Mutating a minibinder against a Xaa-Pro dipeptidyl-peptidase C-terminal domain

The target was a Xaa-Pro dipeptidyl-peptidase C-terminal domain-containing protein from Mycosphaerellaceae.

Target sequence: MSTKAEIKVTFSLTNTIYRRSAQLSEQPKMIVTTTLISPPTLAVELRGETDSGTILESGFRMEHFEFFDLTTSTMLKHSLFPGTCDPRESVGQWGVVELHSSKALVTSQQLEDMSPLADPIRDLKAGHEYRLRLKSQRIPGYAMSMAELFGEKQYVDVRNLPETVVVELKSDDEVILAVED

Starting binder sequence: MKLSKKTGGKILENFRKTPIKGVPAEELRKALKWVKAMLDLVVLASENGEDVKEALKEIKITKRRKEKLREILERFPYKEEAKILLEILDMVEV

Backbone model:
């Protein structure tokens, strides 16, 4: 029987109105809060299966969310991005985050910084409203501390990783983003 | 400038796996998306015989983020690779 971690994910915007010309402090910042309910301690890989990372990292991206254009009833598409080869042969310490049931993990990112490419930000159109939802992800976790997972090593070969627990990153939250000039 | 897929991939791997003294891990994780985008675009342009500077116009970066990335890259311990990344960053327009 597979063990599954119990996790609650919520997200919000500090400002639901996006004006490109506004000062940075007035522009939206996405805030993601991840709360571990069980087990008491969990080590979670940040990259997930998709190589695009997860919402657990401070560098989460626009592609972790659905942006539904309510004005046109269409889903905003991610830009196709060519990649380098990136095989996972080992897990390193800074590619893992430790969650504790006693303290939520909060990650945040300026909306403008959520994509390194102009196209996804450019595709947010003035006068439109977008419904944001978190895309669900399943990733491996380890029901132990980072100290237990790594010991004194910086890296663990993937062949030596302990048995995983299922970590499902999902949320029922919705946020409406209004885009203005 | 030209960059092979093998060299670009190695630079990216080294950046992903290497702590940088004086730089919080959180900031490295944020910076990674720009480093990856820059390397991927330069490699693609090099493979296609295209102008690298024109390819890099696809990068969206604020002045503040560019300055922060420069500071991080100046501290990157692989000095030849840091020089390559800084040269690329200088071609990226705000």
């Amino acid at each position: 029987m597979s063990t599954k971690a119990e996790i609650k994910v919520t997200f919000s915007l500090t400002n639901t109105i996006y004006r490109r010309s506004a000062q940075l402090s007035e522009q939206p910042k996405m805030i993601v809060t991840t709360t571990l309910i069980s087990p008491p301690t969990l080590a979670v890989e940040l990259r997930g299966e998709t190589d695009s990372g997860t919402i657990l990292e401070s560098g989460f991206r626009m592609e972790h969310f659905e942006f539904f254009d309510l004005t046109t009833s269409t889903m905003l598409k991610h830009s196709l991005f060519p990649g380098t080869c990136d095989p996972r042969e080992s897990v390193g310490q800074w590619g893992v985050v430790e969650l504790h049931s006693s303290k939520a993990l909060v990650t945040s990112q300026q909306l403008e910084d959520m994509s390194p490419l102009a196209d996804p930000i450019r595709d947010l159109k003035a006068g439109h409203e977008y419904r944001l939802r978190l895309k669900s992800q399943r990733i491996p976790g380890y029901a132990m501390s980072m100290a237990e997972l790594f010991g004194e090593k910086q890296y663990v070969d993937v062949r030596n990783l302990p048995e995983t627990v299922v970590v499902e990153l999902k949320s029922d939250d919705e946020v409406i983003l209004a885009v203005e000039d | 400038m030209k960059l092979s897929k093998k060299t670009g991939g190695k630079i990216l791997e080294n950046f992903r796996k290497t702590p940088i003294k004086g730089v919080p891990a959180e900031e490295l994780r944020k910076a990674l998306k720009w480093v990856k985008a820059m390397l991927d675009l330069v490699v693609l342009a090099s493979e296609n015989g295209e102008d690298v500077k024109e390819a890099l116009k696809e990068i969206k970066i604020t002045k503040r983020r560019k300055e922060k990335l420069r500071e991080i890259l100046e501290r990157f311990p692989y000095k030849e690779e840091a020089k390559i990344l800084l040269e690329i960053l200088d071609m990226v327009e705000v």

Every structure and binding outcome here came from computation rather than experiment.

The first variant, p.Arg16Lys, rendered the binder less potent in the predictions. In binder helix 1, Arg16 had formed a salt bridge with the target's Asp86, despite lying near the target's positive Arg47. Lysine kept the charge but lacked arginine's broad, hydrogen-bonding guanidinium group, which may have mattered. The variant could not be placed reliably on the target.

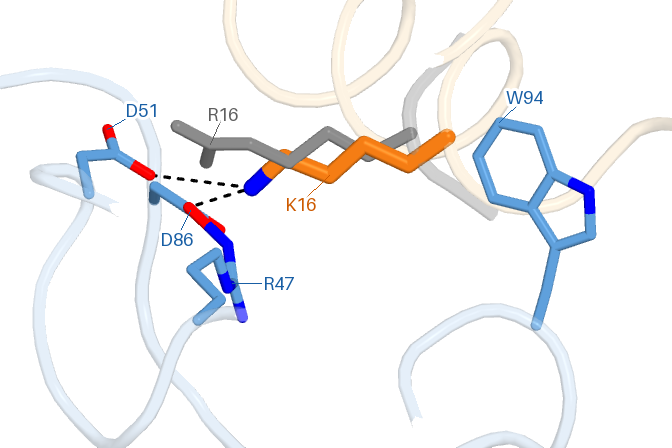
p.Arg16Lys beside target Arg47, Asp51, Asp86 and Trp94, with the old side chain in gray, the new one in orange and target residues in blue. Only one of the repeated predictions is pictured each time, with dashes for its possible hydrogen bonds; some don't hold up in repeat predictions, and the text doesn't count them.

According to the modelling, p.Leu12Asp appeared to compromise binding. Leu12, also in helix 1, had only grazed the target's Thr84, and with aspartate the binding mode became uncertain. A carboxylate may have been unwelcome so near the target's acidic Asp86.

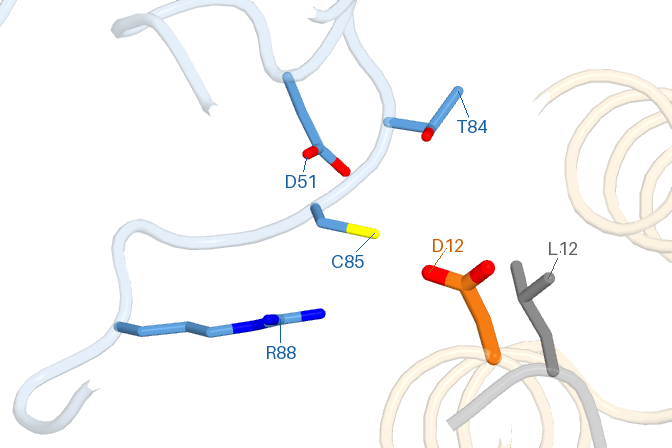
p.Leu12Asp with target Asp51, Thr84, Cys85 and Arg88.

The predicted interaction of the p.Lys33Arg variant lost strength against its parent. From helix 2, Lys33 had lain against the target's Gly59 and Pro116 and hydrogen-bonded to the backbone of target Phe60 and Asp113. Arginine gave no dependable complex, suggesting that this spot suited lysine's compact ammonium tip.

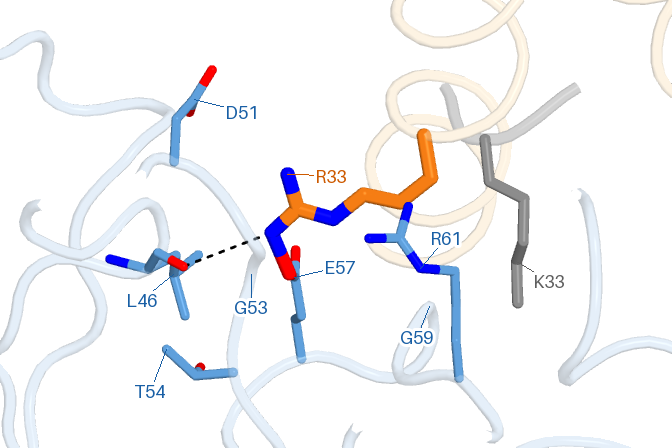
p.Lys33Arg with target Leu46, Asp51, Glu57, Gly59 and Arg61.

In the model, p.Ile59Val probably left the binder holding the target less tightly. Ile59, in a binder loop, had brushed the target's Pro116, Leu117 and Ala118. Removing a single carbon left the docking in doubt, which such light contacts did not explain.

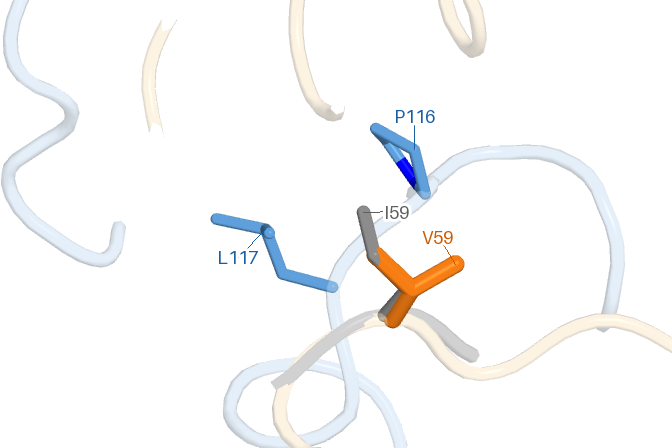
p.Ile59Val overlaid on the parent's pose, with target Pro116 and Leu117.

The mutation p.Phe15Asn made the binder less potent, as computed. Phe15, in helix 1, had no consistent contact with the target, yet the variant found no convincing placement. Trading a large aromatic ring for a small polar group may have unsettled the binder's own packing.

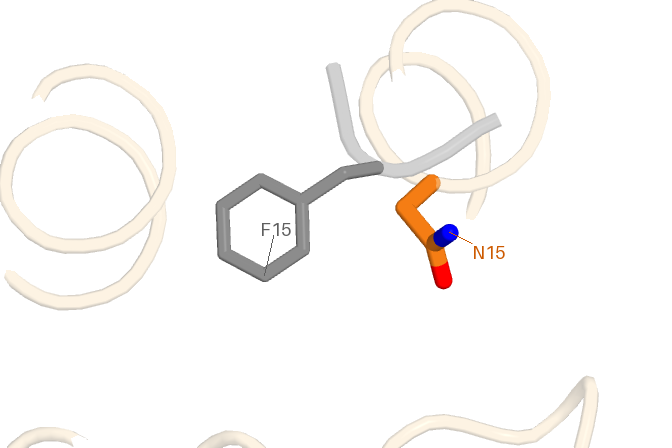
p.Phe15Asn overlaid on the parent's pose, with no target residue near enough to draw.

In the predictions, p.Arg29Lys appeared to weaken binding. Arg29, in helix 2, had rested against the target's Leu46 and hydrogen-bonded to the backbone of target Trp94. With lysine, no trustworthy arrangement emerged, so a positive charge alone seemed insufficient here.

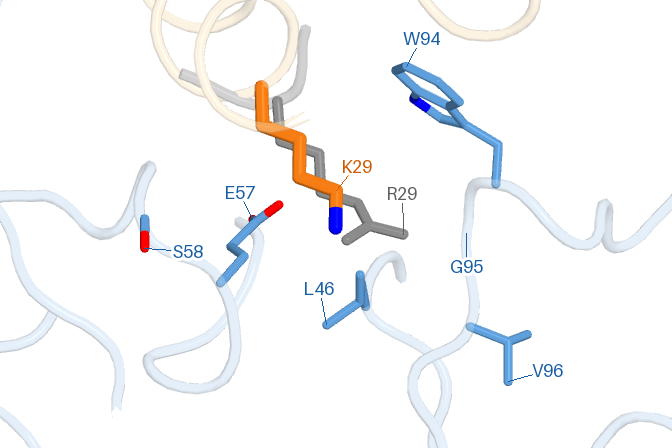
p.Arg29Lys with target Leu46, Ser58, Trp94 and Val96.

The modelled interaction of the p.Ala37Gln variant was weaker than the parent's. Ala37, in helix 2, had nestled against the target's Phe81 and Pro116. Glutamine left the complex poorly defined, plausibly because a longer, polar side chain did not fit against those nonpolar rings.

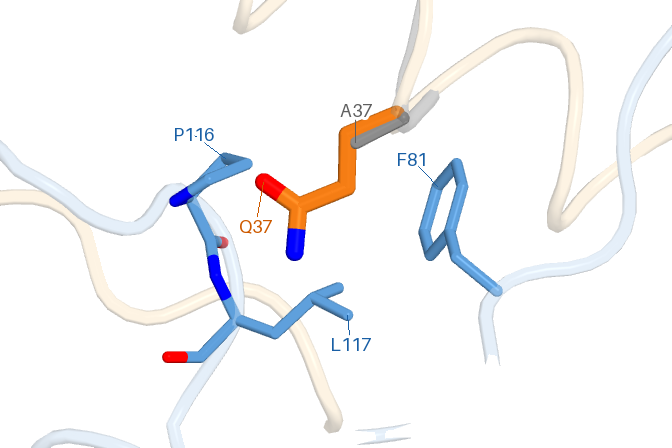
p.Ala37Gln overlaid on the parent's pose, with target Phe81, Pro116 and Leu117.

By prediction, p.Glu58Lys left the binder gripping the target far more tightly. In binder helix 3, Glu58 had made a backbone-to-backbone hydrogen bond with the target's Ala118, but its carboxylate sat near the target's Asp119. Lysine kept the bond and removed that pairing of negative charges. It formed no new salt bridge, so relief of repulsion was the likeliest explanation.

Elsewhere, binder Glu13 gained hydrogen bonds to target Ser90 while approaching the like-charged Glu89. Binder Arg16 lost its backbone bond to target Trp94, and binder Arg64 left target Leu24. This variant became the parent.

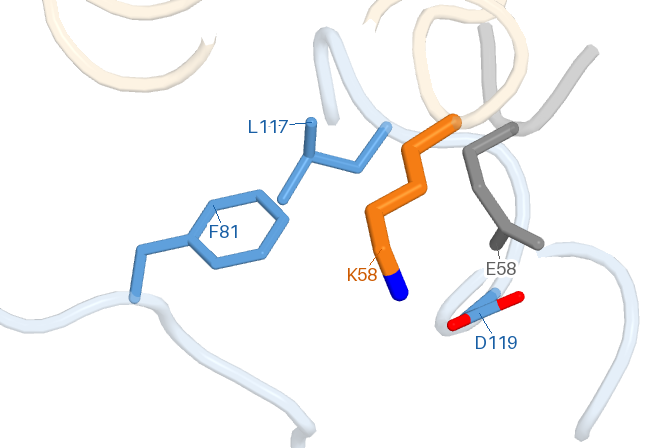
p.Glu58Lys with target Phe81, Leu117 and Asp119.

Adding p.Arg29Gln rendered the binder more potent in the model. In this parent, Arg29 had contacted the target's Leu46 and Trp94 and bonded to the backbone of target Trp94 and Val96. Glutamine gave up the Val96 bond but kept the rest, and it settled against target Ser58, bonding to both its side chain and backbone. Binder Glu26 lost its own bond to that serine, and binder Lys60 lost contact with target Ile121.

An amide can both donate and accept hydrogen bonds, whereas arginine and lysine side chains only donate, which may explain why glutamine suited this site. The variant, carrying both mutations, became the parent.

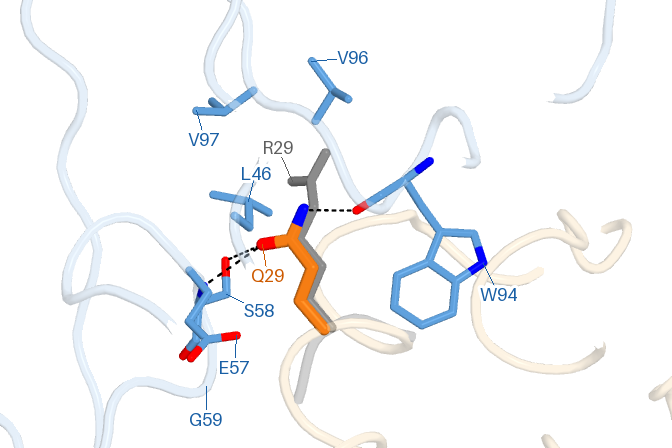
p.Arg29Gln with target Leu46, Ser58, Trp94 and Val96.

As modelled, p.Lys17Ile appeared to compromise binding. Lysine and isoleucine both leaned on the target's Tyr155 from helix 1, so that contact did not explain the result. The cost may have arisen elsewhere: binder Glu13 lost a hydrogen bond to target Ser90, and binder Lys36 its salt bridge with target Asp86, although binder Lys60 gained a bond to the backbone of target Glu112.

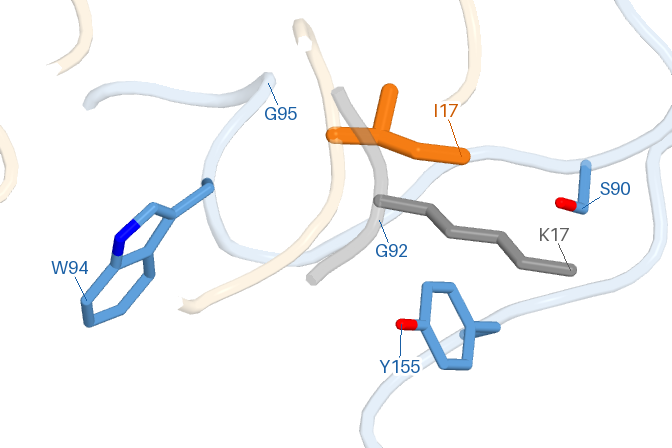
p.Lys17Ile with target Ser90, Trp94 and Tyr155.

The predicted interaction of the p.Glu13Thr variant kept about the strength of the parent. Glu13, in helix 1, had hydrogen-bonded to the target's Ser90 while pressing against the target's negative Glu89. The shorter, neutral threonine merely skimmed target Pro87, and binder Asp40 lost contact with target Phe81. Lost bonds and relieved repulsion may have cancelled out. The parent was retained.

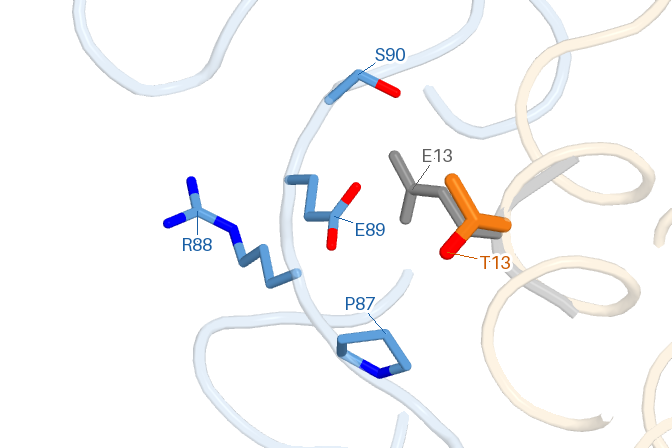
p.Glu13Thr with target Pro87, Glu89 and Ser90.

Going by the computation, p.Gly8Val probably left the binder attached about as tightly as before. Gly8, in helix 1, had scarcely reached the target's Cys85, whereas valine made proper contact with it. Binder Glu13 gained a bond to the backbone of target Glu89, but binder Lys5 came away from target Thr84. The added nonpolar contact brought no net benefit, and the mutation was not kept.

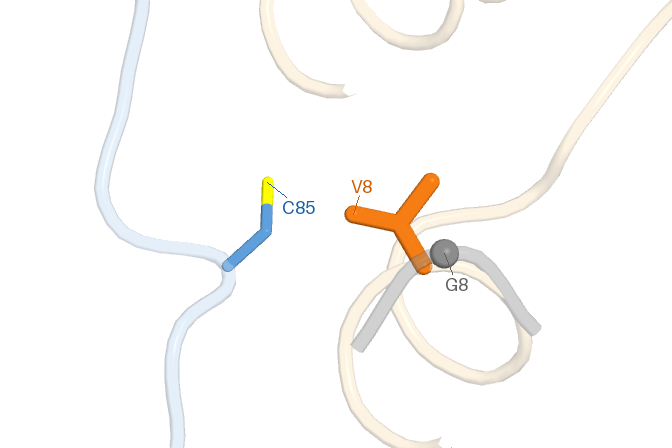
p.Gly8Val with target Cys85.

The mutation p.Lys33Ser rendered the binder far less potent in the predictions. In this parent, Lys33 had hydrogen-bonded to the target's Gln109 and to the backbone of target Gly59, Phe60 and Asp113, while lying along target Gly59, Arg61 and Pro116. Serine kept only the Gly59 bond, apparently too short to reach the rest.

Contacts along binder helix 1 also shifted. Among the changes, Arg16 switched its salt bridge from target Asp86 to Asp51, and Phe15 left target Trp94. Lys33 therefore seemed to help position the wider interface.

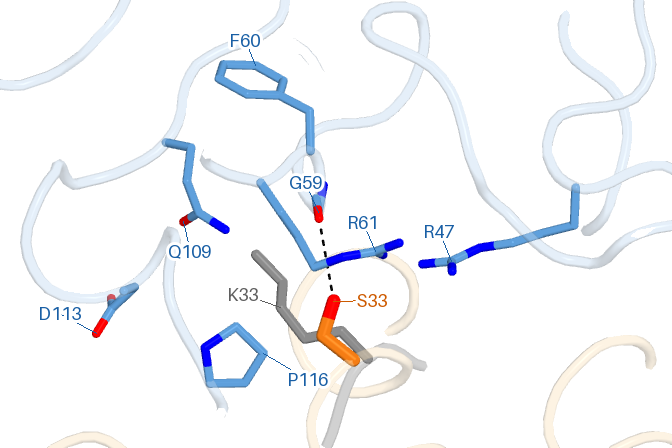
p.Lys33Ser with target Gly59, Phe60, Arg61, Gln109, Asp113 and Pro116.

Tried on the current parent, p.Lys33Arg again appeared to reduce predicted binding. Arginine preserved the packing against the target's Gly59, Arg61 and Pro116 and the bond to the backbone of target Asp113, but lost the bonds to target Gly59, Phe60 and Gln109. Taken with serine, this suggested that length and charge preserved part of the interaction, while the full network needed lysine's small tip.

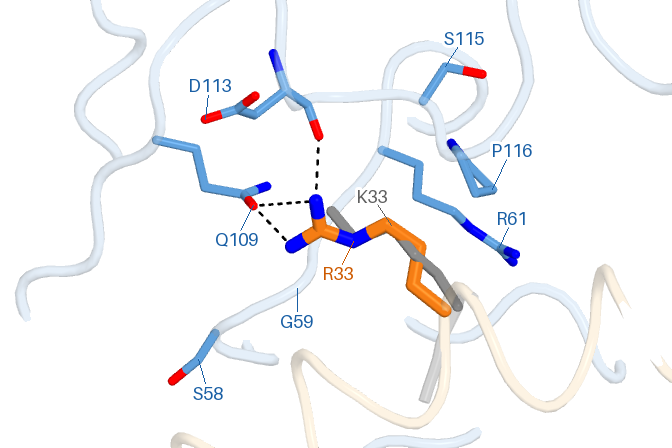
p.Lys33Arg with target Gly59, Arg61, Gln109, Asp113 and Pro116.

The computed interaction of the p.Arg65Met variant stayed about as strong as the parent's. Arg65, in helix 4, had formed a salt bridge with the target's Asp113, which uncharged methionine only grazed. Binder Lys36, Val43 and Thr62 gained contacts with target Phe81, Cys85 and Glu112, respectively, while binder Leu41 left Phe81. Either the salt bridge contributed little or these shifts compensated for it. The mutation was not carried forward.

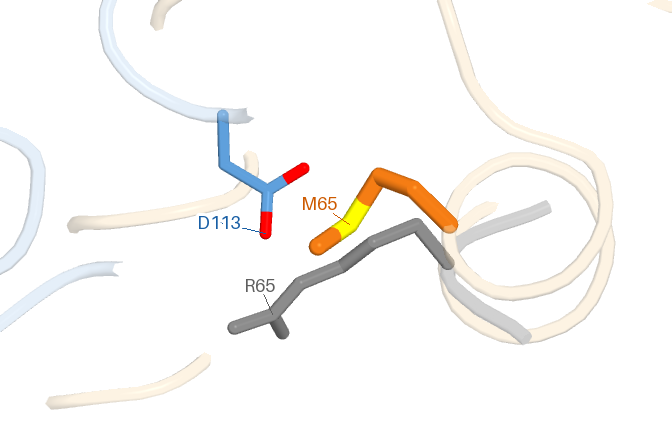
p.Arg65Met with target Asp113.

The best design overall was p.Arg29Gln/p.Glu58Lys, with a confidently modelled interface and far better predicted binding than the starting binder.

Final binder sequence: MKLSKKTGGKILENFRKTPIKGVPAEELQKALKWVKAMLDLVVLASENGEDVKEALKKIKITKRRKEKLREILERFPYKEEAKILLEILDMVEV

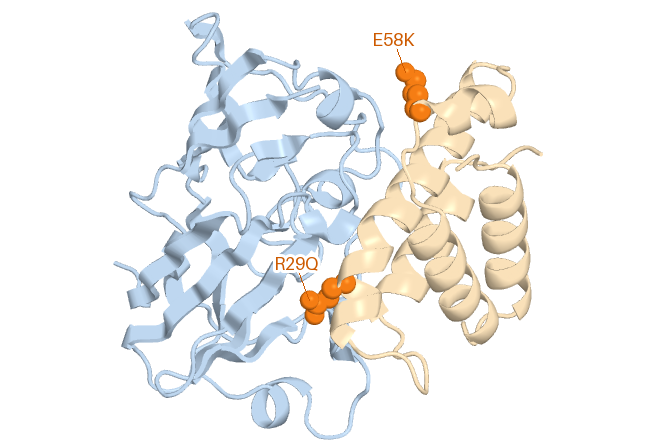
The final complex, with the target in pale blue, the binder in pale orange and the mutated side chains as orange spheres.

Against this target, the predictions favored an interface centered on binder helix 2. Position 33 needed lysine to bond with the backbone of target Gly59, Phe60 and Asp113, and neither arginine nor serine could replace it. Position 29 did best with glutamine, bridging target Ser58 and Trp94, and position 37 preferred small, nonpolar alanine to glutamine beside target Pro116. Binder residues 58 and 60 made backbone bonds to target Ala118 and Pro116, and position 58 strongly favored lysine over glutamate near target Asp119.

In binder helix 1, the predictions favored arginine at 16 for target Asp86, lysine at 17, and hydrophobic residues at 12 and 15, which in the final model met target Asp86 and Trp94. Isoleucine was preferred at binder position 59. Except at 17, these preferences rested on variants of the starting binder whose placement was uncertain. Binder positions 8, 13 and 65 tolerated the mutations tried. The main things to avoid were acidic side chains at 12 and 58, shortening Lys33, and assuming that lysine and arginine were interchangeable.